The binder covered a largely helical surface of the target, a STAS domain-containing protein from Oceanispirochaeta. Hydrophobic side chains lay there among polar and charged ones, with short loops alongside. The binder was an 81-residue minibinder that faced this surface with its first two helices.

Target sequence: MPPKKQEVLELSGNLDIRQAEDLHETLKKLSSGKTNIVLDFSKAEDIDFAIVQLLFSFKKSLADQKRKLIFKDVNEKVESKIILCDFKSLLQEN

Starting binder sequence: MEEIKKIIRLYVSNLKRISDDEEEAKRFQLMLVESIAENFKDELSDKQISSLKRKAKEYVESKEFDVDGVEDVLFDALFGN

Here is the predicted structure of the unmutated complex.
């Protein structure tokens, strides 16, 4: 297992705007830490633009701190929606 | 209703932060509108959703578009503020 340089956030189900406030609070807590962040999509089924926007904002916040946001186990449906929204740079490592 | 307003404020704030230029901000506003319409269709009337889509499109096509004005346009379209 890698050392304590990474924290993992598991995302599950249909990731939509109704989850936004809880997700935003979680991302704010992670942003205040020091580690790189792994988003685990193994249980995620779908995603909407509002959540993609929130994750991109989070990625920019981590990048300002020289921290990485890593996407793990993204299924084809989630990936295609991110690409359709013209956010393919979100999936790229720094 | 306060929950929807709070969510809209969050996403508009993020829209300002992640947009690199005006054309990107316009595109993100329209994408956000589609997300609001889809996710809150049980809480919003057909009239509110129609107004939201129409006024957002009119705003991005206008000469008056300013990313700082997005929140006010969306709230006016939904709630008449």
């Amino acid at each position: 297992m890698p050392p304590k340089k990474q924290e993992v956030l598991e995302l599950s189900g249909n990731l939509d705007i109704r989850q936004a406030e809880d997700l935003h609070e979680t991302l704010k807590k992670l942003s205040s830490g020091k580690t790189n962040i792994v988003l685990d999509f193994s249980k995620a089924e779908d995603i909407d633009f509002a959540i993609v926007q929130l994750l991109f904002s989070f990625k920019k916040s981590l990048a300002d701190q020289k921290r990485k946001l890593i996407f793990k186990d993204v299924n084809e449906k989630v990936e295609s929606k991110i690409i359709l929204c013209d956010f393919k740079s979100l999936l790229q490592e720094n | 209703m306060e929950e929807i307003k709070k969510i809209i404020r969050l996403y508009v704030s993020n829209l300002k932060r992640i947009s690199d230029d005006e054309e990107e901000a316009k595109r993100f506003q329209l994408m956000l509108v589609e997300s609001i319409a889809e996710n809150f269709k049980d809480e919003l009337s057909d009239k509110q959703i129609s107004s939201l889509k129409r006024k957002a499109k009119e705003y991005v096509e206008s000469k008056e578009f300013d990313v700082d004005g997005v929140e006010d346009v969306l709230f006016d379209a939904l709630f008449g503020n």

All structures and binding outcomes described here were computed, not measured. Each step mutated the binder and was compared with the parent, the best design up to that point.

## Step 1: position 31

Met31 to Leu changed a helix 2 residue that rested on target Phe49 and Cys85. Should it be adopted, the model indicated, the target would be held more weakly, so the parent stayed. No reliable complex emerged; branched leucine may have lacked the necessary reach.

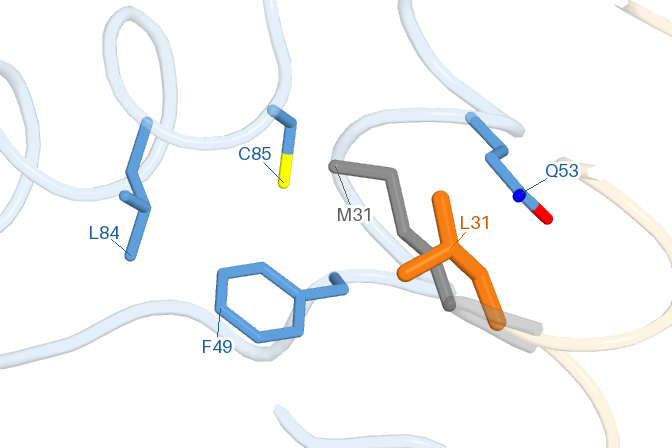
Met31 to Leu near target Phe49 and Cys85, with the old side chain gray, the new one orange and target residues blue. Throughout, dashed lines are the polar contacts of just the one model drawn; the text goes by what most predictions agree on, which may be fewer bonds.

## Step 2: positions 14, 28 and 43

Asn14 to Gln, Phe28 to Met and Glu43 to Gln altered, respectively, a hydrogen bond to target Ser57, packing on Phe87 and a salt bridge with Arg18. The predicted verdict was detrimental, and the variant was dropped. Its placement was uncertain, although neutral glutamine could not have kept the salt bridge.

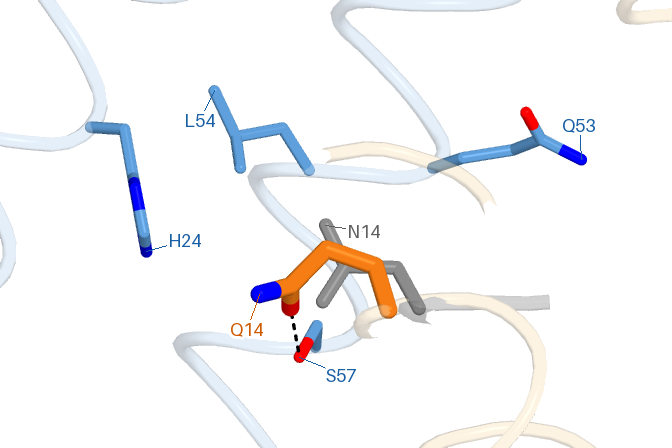
Asn14 to Gln near target Gln53, Leu54 and Ser57.

## Step 3: positions 6, 27 and 36

Lys6 to Arg and Arg27 to Lys exchanged the partners of target Glu21 and Asp86, while Ile36 to Thr changed a residue grazing target Ile17. With these introduced, predicted affinity fell, and the parent stood. No dependable pose resulted. Lysine may have reproduced arginine's additional hydrogen bond to the target's Cys85 backbone poorly.

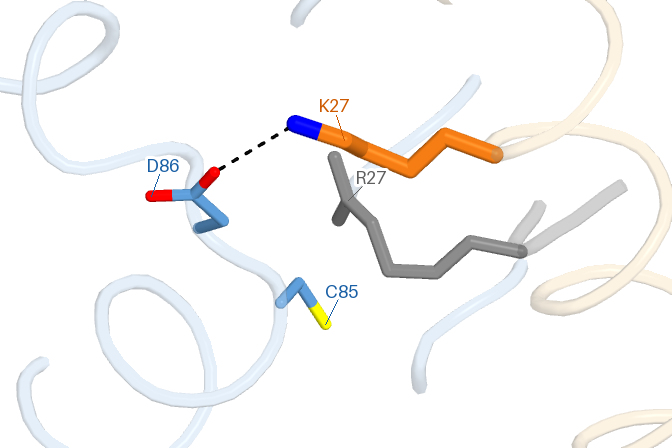
Arg27 to Lys near target Cys85 and Asp86.

## Step 4: positions 17, 20 and 31

Arg17 to Met, Asp20 to Glu and Met31 to Tyr changed residues touching target Ser61, Lys60, and the Phe49–Cys85 patch, respectively. The computed outcome for binding was essentially no change, so the parent was retained. Met17 only brushed target Ser57, but Glu20 preserved the Lys60 salt bridge and Tyr31 covered the same patch, which apparently accommodated a ring.

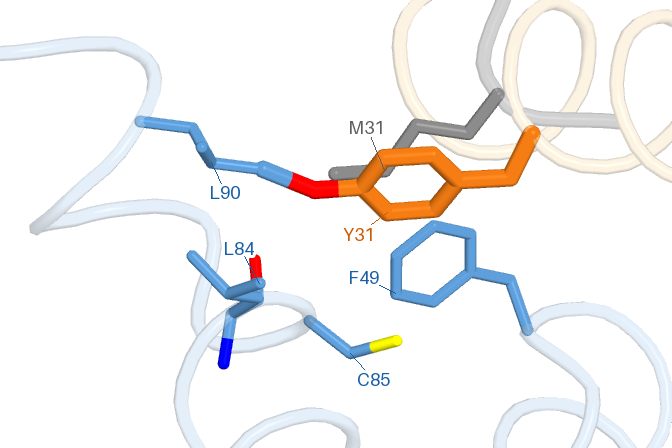
Met31 to Tyr near target Phe49, Leu84 and Cys85.

## Step 5: positions 10, 15, 39 and 43

Leu10 to Asp replaced a residue lying on target Ala20, His24 and Leu54, and Leu15 to Phe one skimming Gln53. Asn39 to Gly and Glu43 to Arg changed two partners of target Arg18. Applied to the parent, the set disfavored predicted binding and was discarded. The pose was unresolved; charge against a hydrophobic patch and arginine facing arginine were both plausible costs.

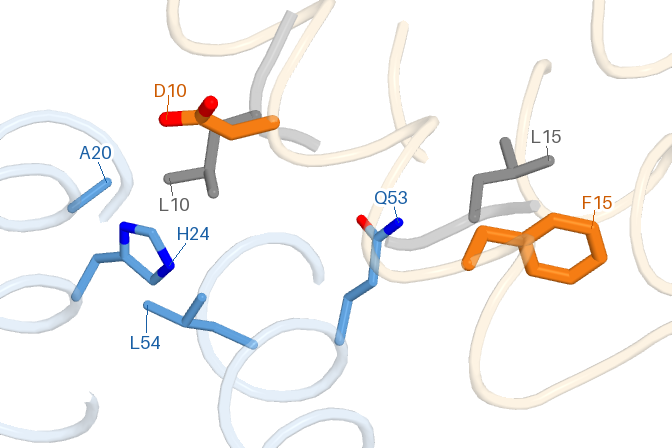
Leu10 to Asp and Leu15 to Phe, overlaid on the parent's pose, near target Ala20, His24, Gln53 and Leu54.

## Step 6: positions 3, 11 and 17

Glu3 to Arg, Tyr11 to Met and Arg17 to His all lay in helix 1. Glu3 had no lasting contact, Tyr11 spanned target Ile17, Ala20, Ala50, Gln53 and Leu54, and Arg17 touched Ser61. Should all three be adopted, the target was predicted to be held far more tightly, and this variant became the parent.

Arg3 hydrogen-bonded to the backbone of target Arg18 despite their like charges, and His17 met Ser57. Met11 kept most of tyrosine's partners, and binder Asn14 gained contacts with Gln53 and Leu54. Flexible methionine may have let the helix settle closer, although no mutation was isolated.

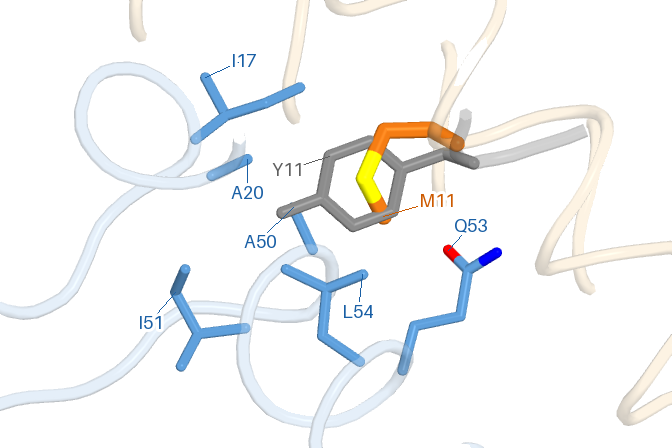
Tyr11 to Met among target Ile17, Ala20, Ala50, Gln53 and Leu54.

## Step 7: positions 14, 15 and 32

Asn14 to Tyr replaced a hydrogen-bonding partner of target Gln53 and Ser57. Leu15 to Lys and Leu32 to Trp changed two residues lightly touching Gln53. The modelled verdict was strongly detrimental, and the parent remained. No credible complex formed, perhaps because two large rings crowded the interface.

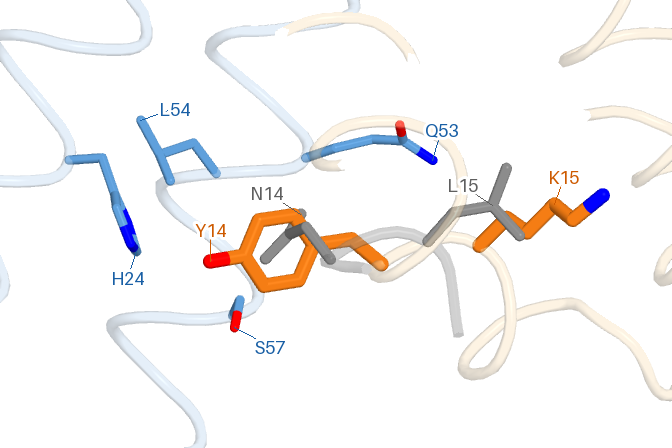
Asn14 to Tyr and Leu15 to Lys near target Gln53, Leu54 and Ser57.

## Step 8: position 28

Phe28 to Asn removed a helix 2 ring that lay against target Phe49 and Phe87. With it introduced, predicted affinity rose, and the mutation was carried forward. The Asn28 backbone hydrogen-bonded to target Gln53, while binder His17 gained contacts with Ser57, Lys60 and Ser61. Binder Met11 and Asn14 lost bonds to Gln53, suggesting that the smaller residue allowed a shift in seating.

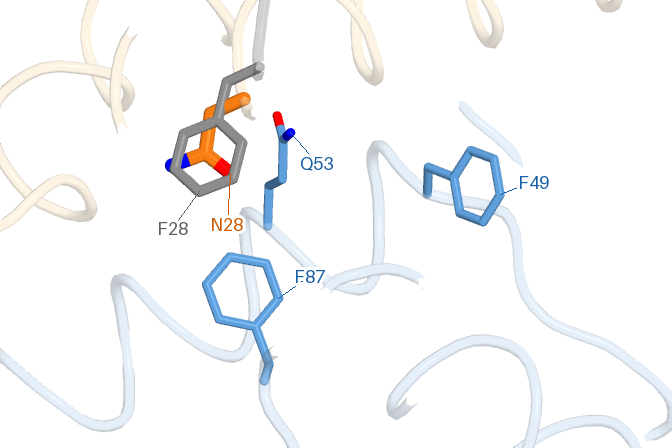
Phe28 to Asn near target Phe49, Gln53 and Phe87.

## Step 9: position 35

Ser35 to Met replaced a hydroxyl that hydrogen-bonded to target Asp48. The computed outcome for binding was a steep decline, so serine stayed. Methionine lay on target Asp48 and Phe49 without that bond, and binder Asn28 lost its link to Gln53. The site probably needed something small and polar.

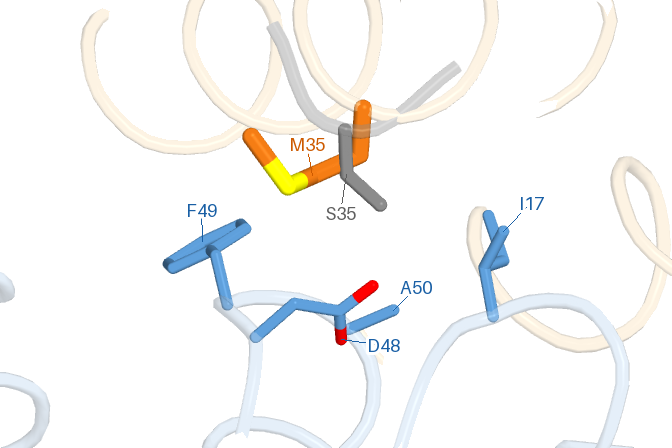
Ser35 to Met near target Asp48, Phe49 and Ala50.

## Step 10: position 32

Leu32 to Phe enlarged a residue in slight contact with target Ile17, Ala50 and Gln53. Applied to the parent, it strongly disfavored predicted binding and was rejected. The ring reached target Ile17, but the bond from binder Asn28 to Gln53 disappeared, as though the extra bulk had displaced helix 2.

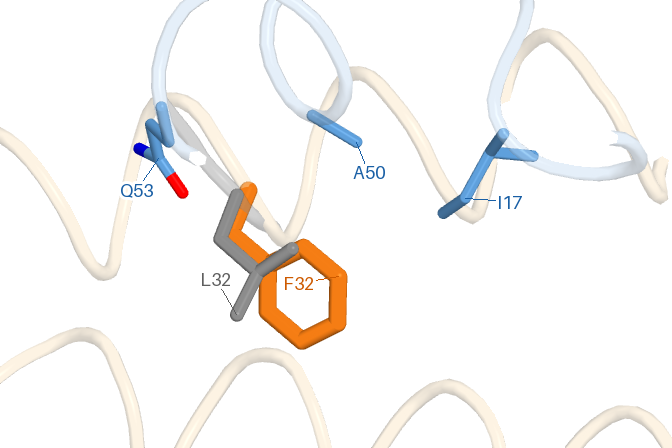
Leu32 to Phe near target Ile17, Ala50 and Gln53.

## Step 11: position 28

Asn28 to Thr changed the residue whose backbone bonded to target Gln53. Should it be adopted, the expected hold on the target would be weaker, so asparagine was kept. Threonine touched target Phe49 and lost the bond. Small size alone seemed insufficient, and branching next to the backbone may have disturbed the helix.

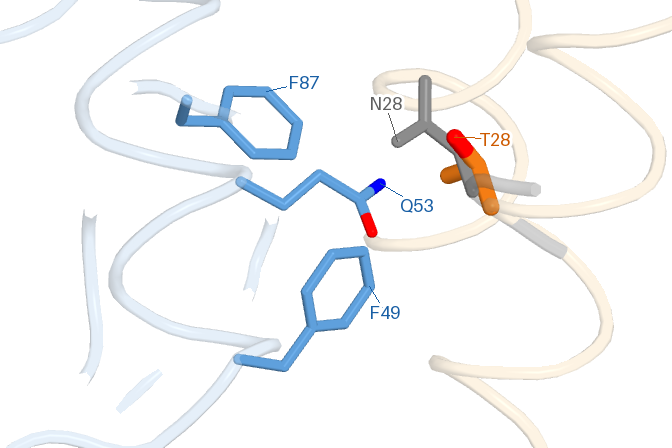
Asn28 to Thr near target Phe49, Gln53 and Phe87.

## Step 12: positions 27, 28 and 66

Arg27 to Phe replaced the partner of target Asp86, Asn28 to Phe that of Gln53, and Asp66 to Ser a loop residue without steady contact. The predicted verdict was severely detrimental, leaving the parent in place. Phe27 met target Cys85 and Phe28 grazed Gln53 and Phe56. This probably compensated poorly for lost salt bridges to Asp86 and, from binder Asp20, to Lys60.

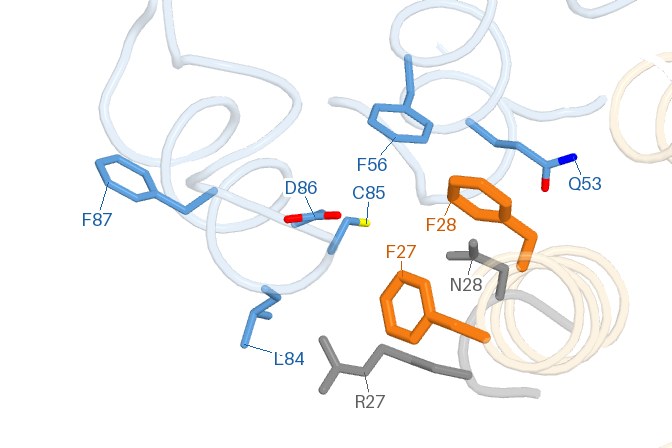
Arg27 to Phe and Asn28 to Phe near target Gln53, Phe56, Cys85 and Asp86.

## Step 13: position 11

Met11 to Ile changed a side chain nestled against target Ile17, Ala50 and Leu54. With it introduced, modelled affinity fell sharply, and methionine was retained. Isoleucine no longer reached target Leu54, and binder His17 lost Ser57 and Ser61. A shorter, branched chain apparently fitted this hollow badly.

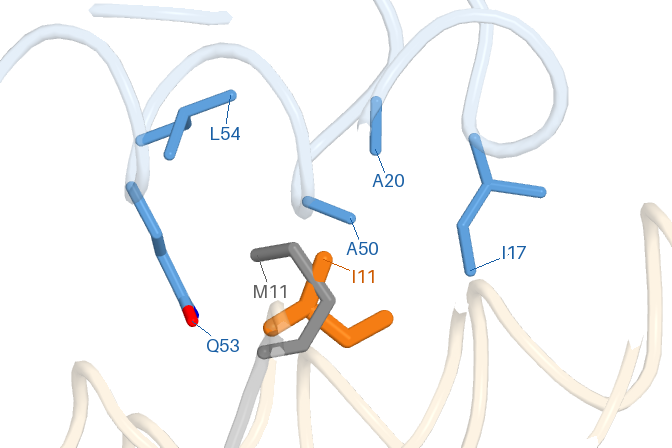
Met11 to Ile near target Ile17, Ala50 and Leu54.

## Step 14: positions 11, 18, 32 and 39

Met11 to Ile was combined with Ile18 to Leu, Leu32 to Ile and Asn39 to Glu. Ile18 had rested on target Gln53, Phe56 and Ser57, Leu32 had skimmed Ala50, and Asn39 had hydrogen-bonded to Asp48. The predicted outcome was a large decline in binding, and none was kept. No pose could be trusted. Ile11 had already fared badly alone, and Glu39 may have repelled target Asp48.

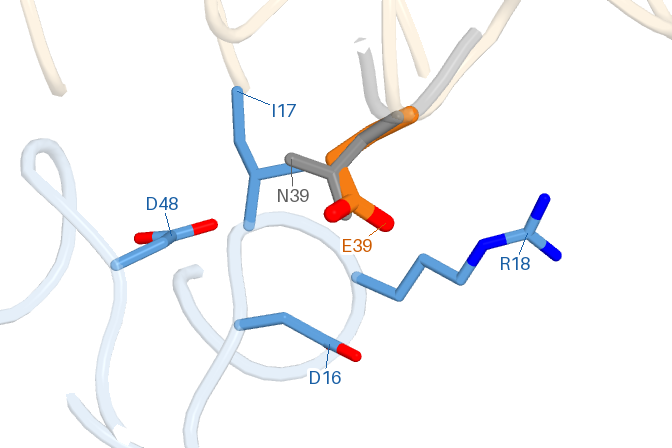
Asn39 to Glu near target Asp16, Arg18 and Asp48.

## Step 15: positions 32, 35 and 43

Leu32 to Ala trimmed a marginal contact, while Ser35 to Thr and Glu43 to His changed the partners of target Asp48 and Arg18. Applied to the parent, they heavily disfavored computed binding and were set aside. The binder's position was indeterminate; loss of the salt bridge or crowding by threonine's methyl group could have contributed.

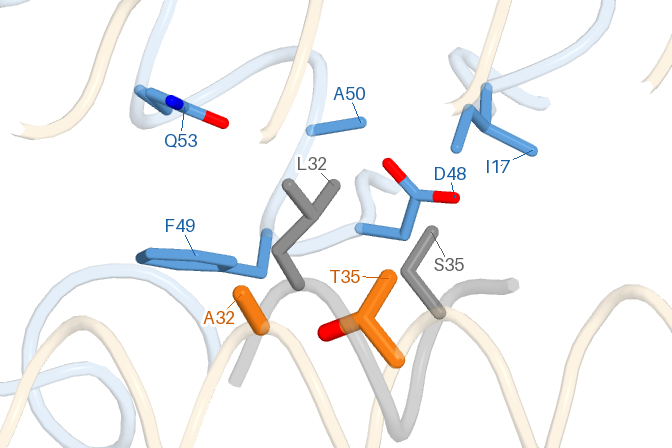
Ser35 to Thr and Leu32 to Ala near target Ile17, Asp48, Ala50 and Gln53.

## Step 16: positions 14, 24, 32 and 39

Asn14 to Ile and Asn39 to Gly removed side chains bonded to target Ser57 and Asp48. Glu24 to Gln and Leu32 to Ala changed residues with little or no target contact. Should these be adopted, the prediction was a tighter hold, and the variant became the parent.

Ile14 lay against target Gln53, Leu54 and Ser57, Gln24 brushed Phe87, and Ala32 grazed Gln53. Gly39 kept a backbone bond to target Arg18, and binder Ser35 gained one to the Phe49 backbone. Added hydrophobic packing and a slimmer helix 2 may have cooperated. Ala32 and Gly39 had both appeared in rejected variants, showing how a combination can obscure tolerated mutations.

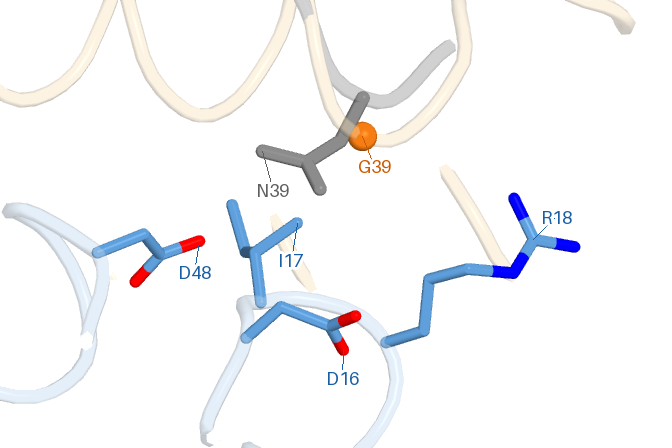
Asn39 to Gly near target Ile17, Arg18 and Asp48.

## Step 17: positions 10, 14 and 27

Leu10 to Asp and Ile14 to Glu altered packing on target Ala20, His24 and Leu54, and Arg27 to Lys altered the partner of Asp86. The computed verdict was markedly detrimental, so the parent stood. No convincing complex was obtained, plausibly because burying two carboxylates would be costly.

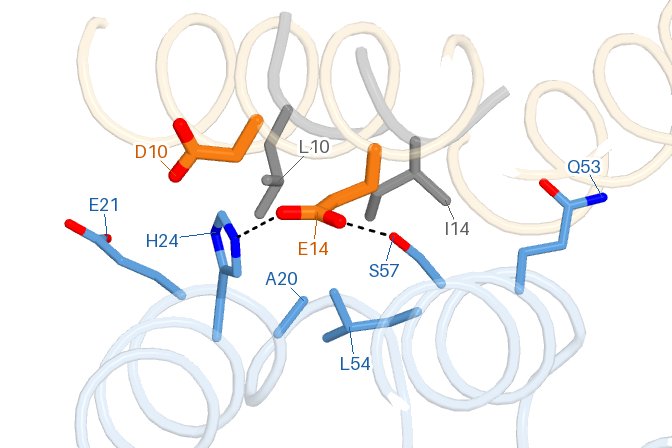
Ile14 to Glu and Leu10 to Asp near target Ala20, Glu21, His24 and Leu54.

## Step 18: positions 6, 7 and 15

Lys6 to Arg, Ile7 to Thr and Leu15 to Ile revised helix 1. Lys6 had scarcely reached target Glu21, Ile7 had lain on Ile17 and Glu21, and Leu15 had grazed Gln53. With these introduced, predicted affinity rose, and all were carried forward. Arg6 formed a salt bridge with target Glu21, Thr7 retained Ile17, and Ile15 remained peripheral. The charge pair was a likely, though not isolated, contributor.

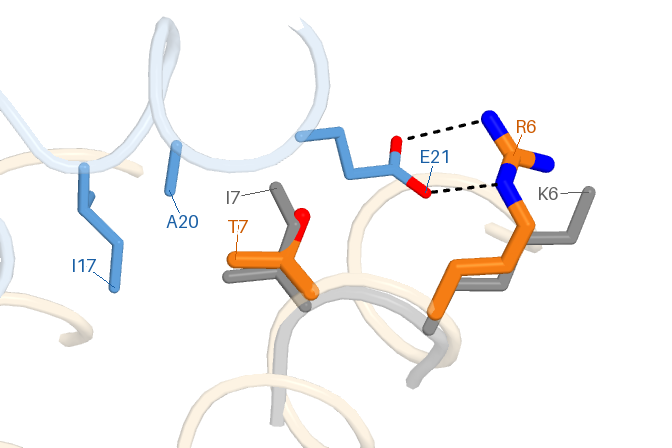
Ile7 to Thr and Lys6 to Arg near target Ile17, Ala20 and Glu21.

## Step 19: positions 14, 18 and 20

Ile14 to Phe, Ile18 to Arg and Asp20 to Ser changed residues contacting target Leu54, Phe56 and Lys60, among others. The modelled outcome for binding was a pronounced decline, and the parent was kept. No pose was reliable, but added bulk, charge among aromatic residues and a missing salt bridge were all possible causes.

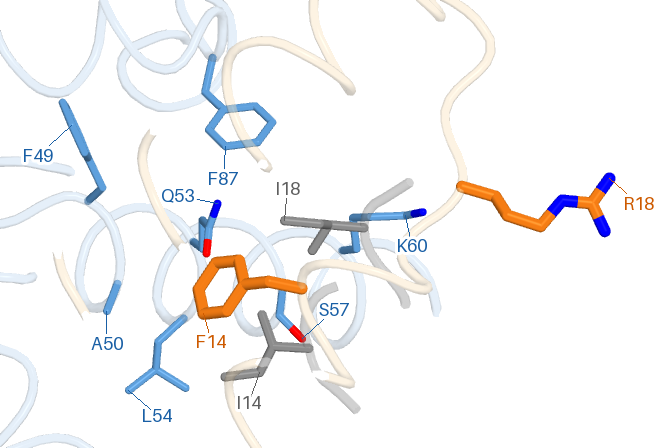
Ile14 to Phe and Ile18 to Arg, overlaid on the parent's pose, near target Gln53, Leu54, Ser57, Lys60 and Phe87.

## The resulting design

The best design came from step 18 and also carried the mutations of steps 6, 8 and 16. It was predicted to bind far better than the starting binder, with a confidently modelled interface.

Final binder sequence: MERIKRTIRLMVSIIKHISDDEEQAKRNQLMAVESIAEGFKDELSDKQISSLKRKAKEYVESKEFDVDGVEDVLFDALFGN

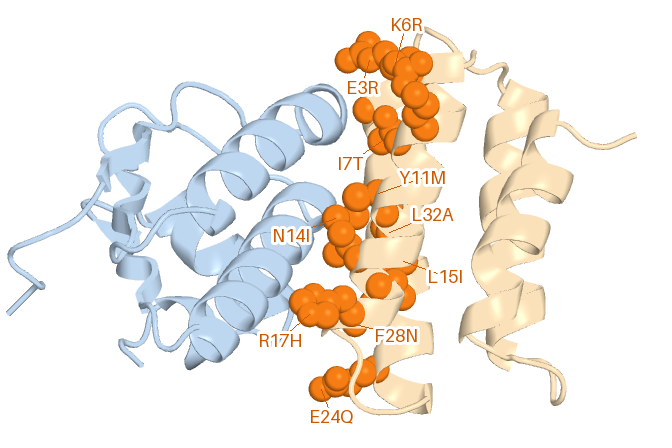
The final complex, with the target pale blue, the binder pale orange and side chains differing from the start as orange spheres.

## What the predictions favored

On binder helix 1, the predictions favored hydrophobic Leu10, Met11, Ile14 and Ile18, covering the target from Ala20 and His24 through Ala50, Gln53 and Leu54 to Phe56 and Phe87. On helix 2, they favored Met31 against target Phe49 and Cys85, with tyrosine apparently tolerated, and compact residues nearby: Asn28, Ala32, Ser35 and Gly39. Around this core, binder Arg6, Asp20, Arg27 and Glu43 paired with target Glu21, Lys60, Asp86 and Arg18, respectively, while binder His17 hydrogen-bonded to Ser57.

Single mutations argued against isoleucine at binder position 11, threonine at 28, leucine at 31 and added bulk at 32 or 35. Less directly, combined mutations argued against charges at 10, 14 or 18, aromatic rings at 14, and removal of the surrounding salt bridges.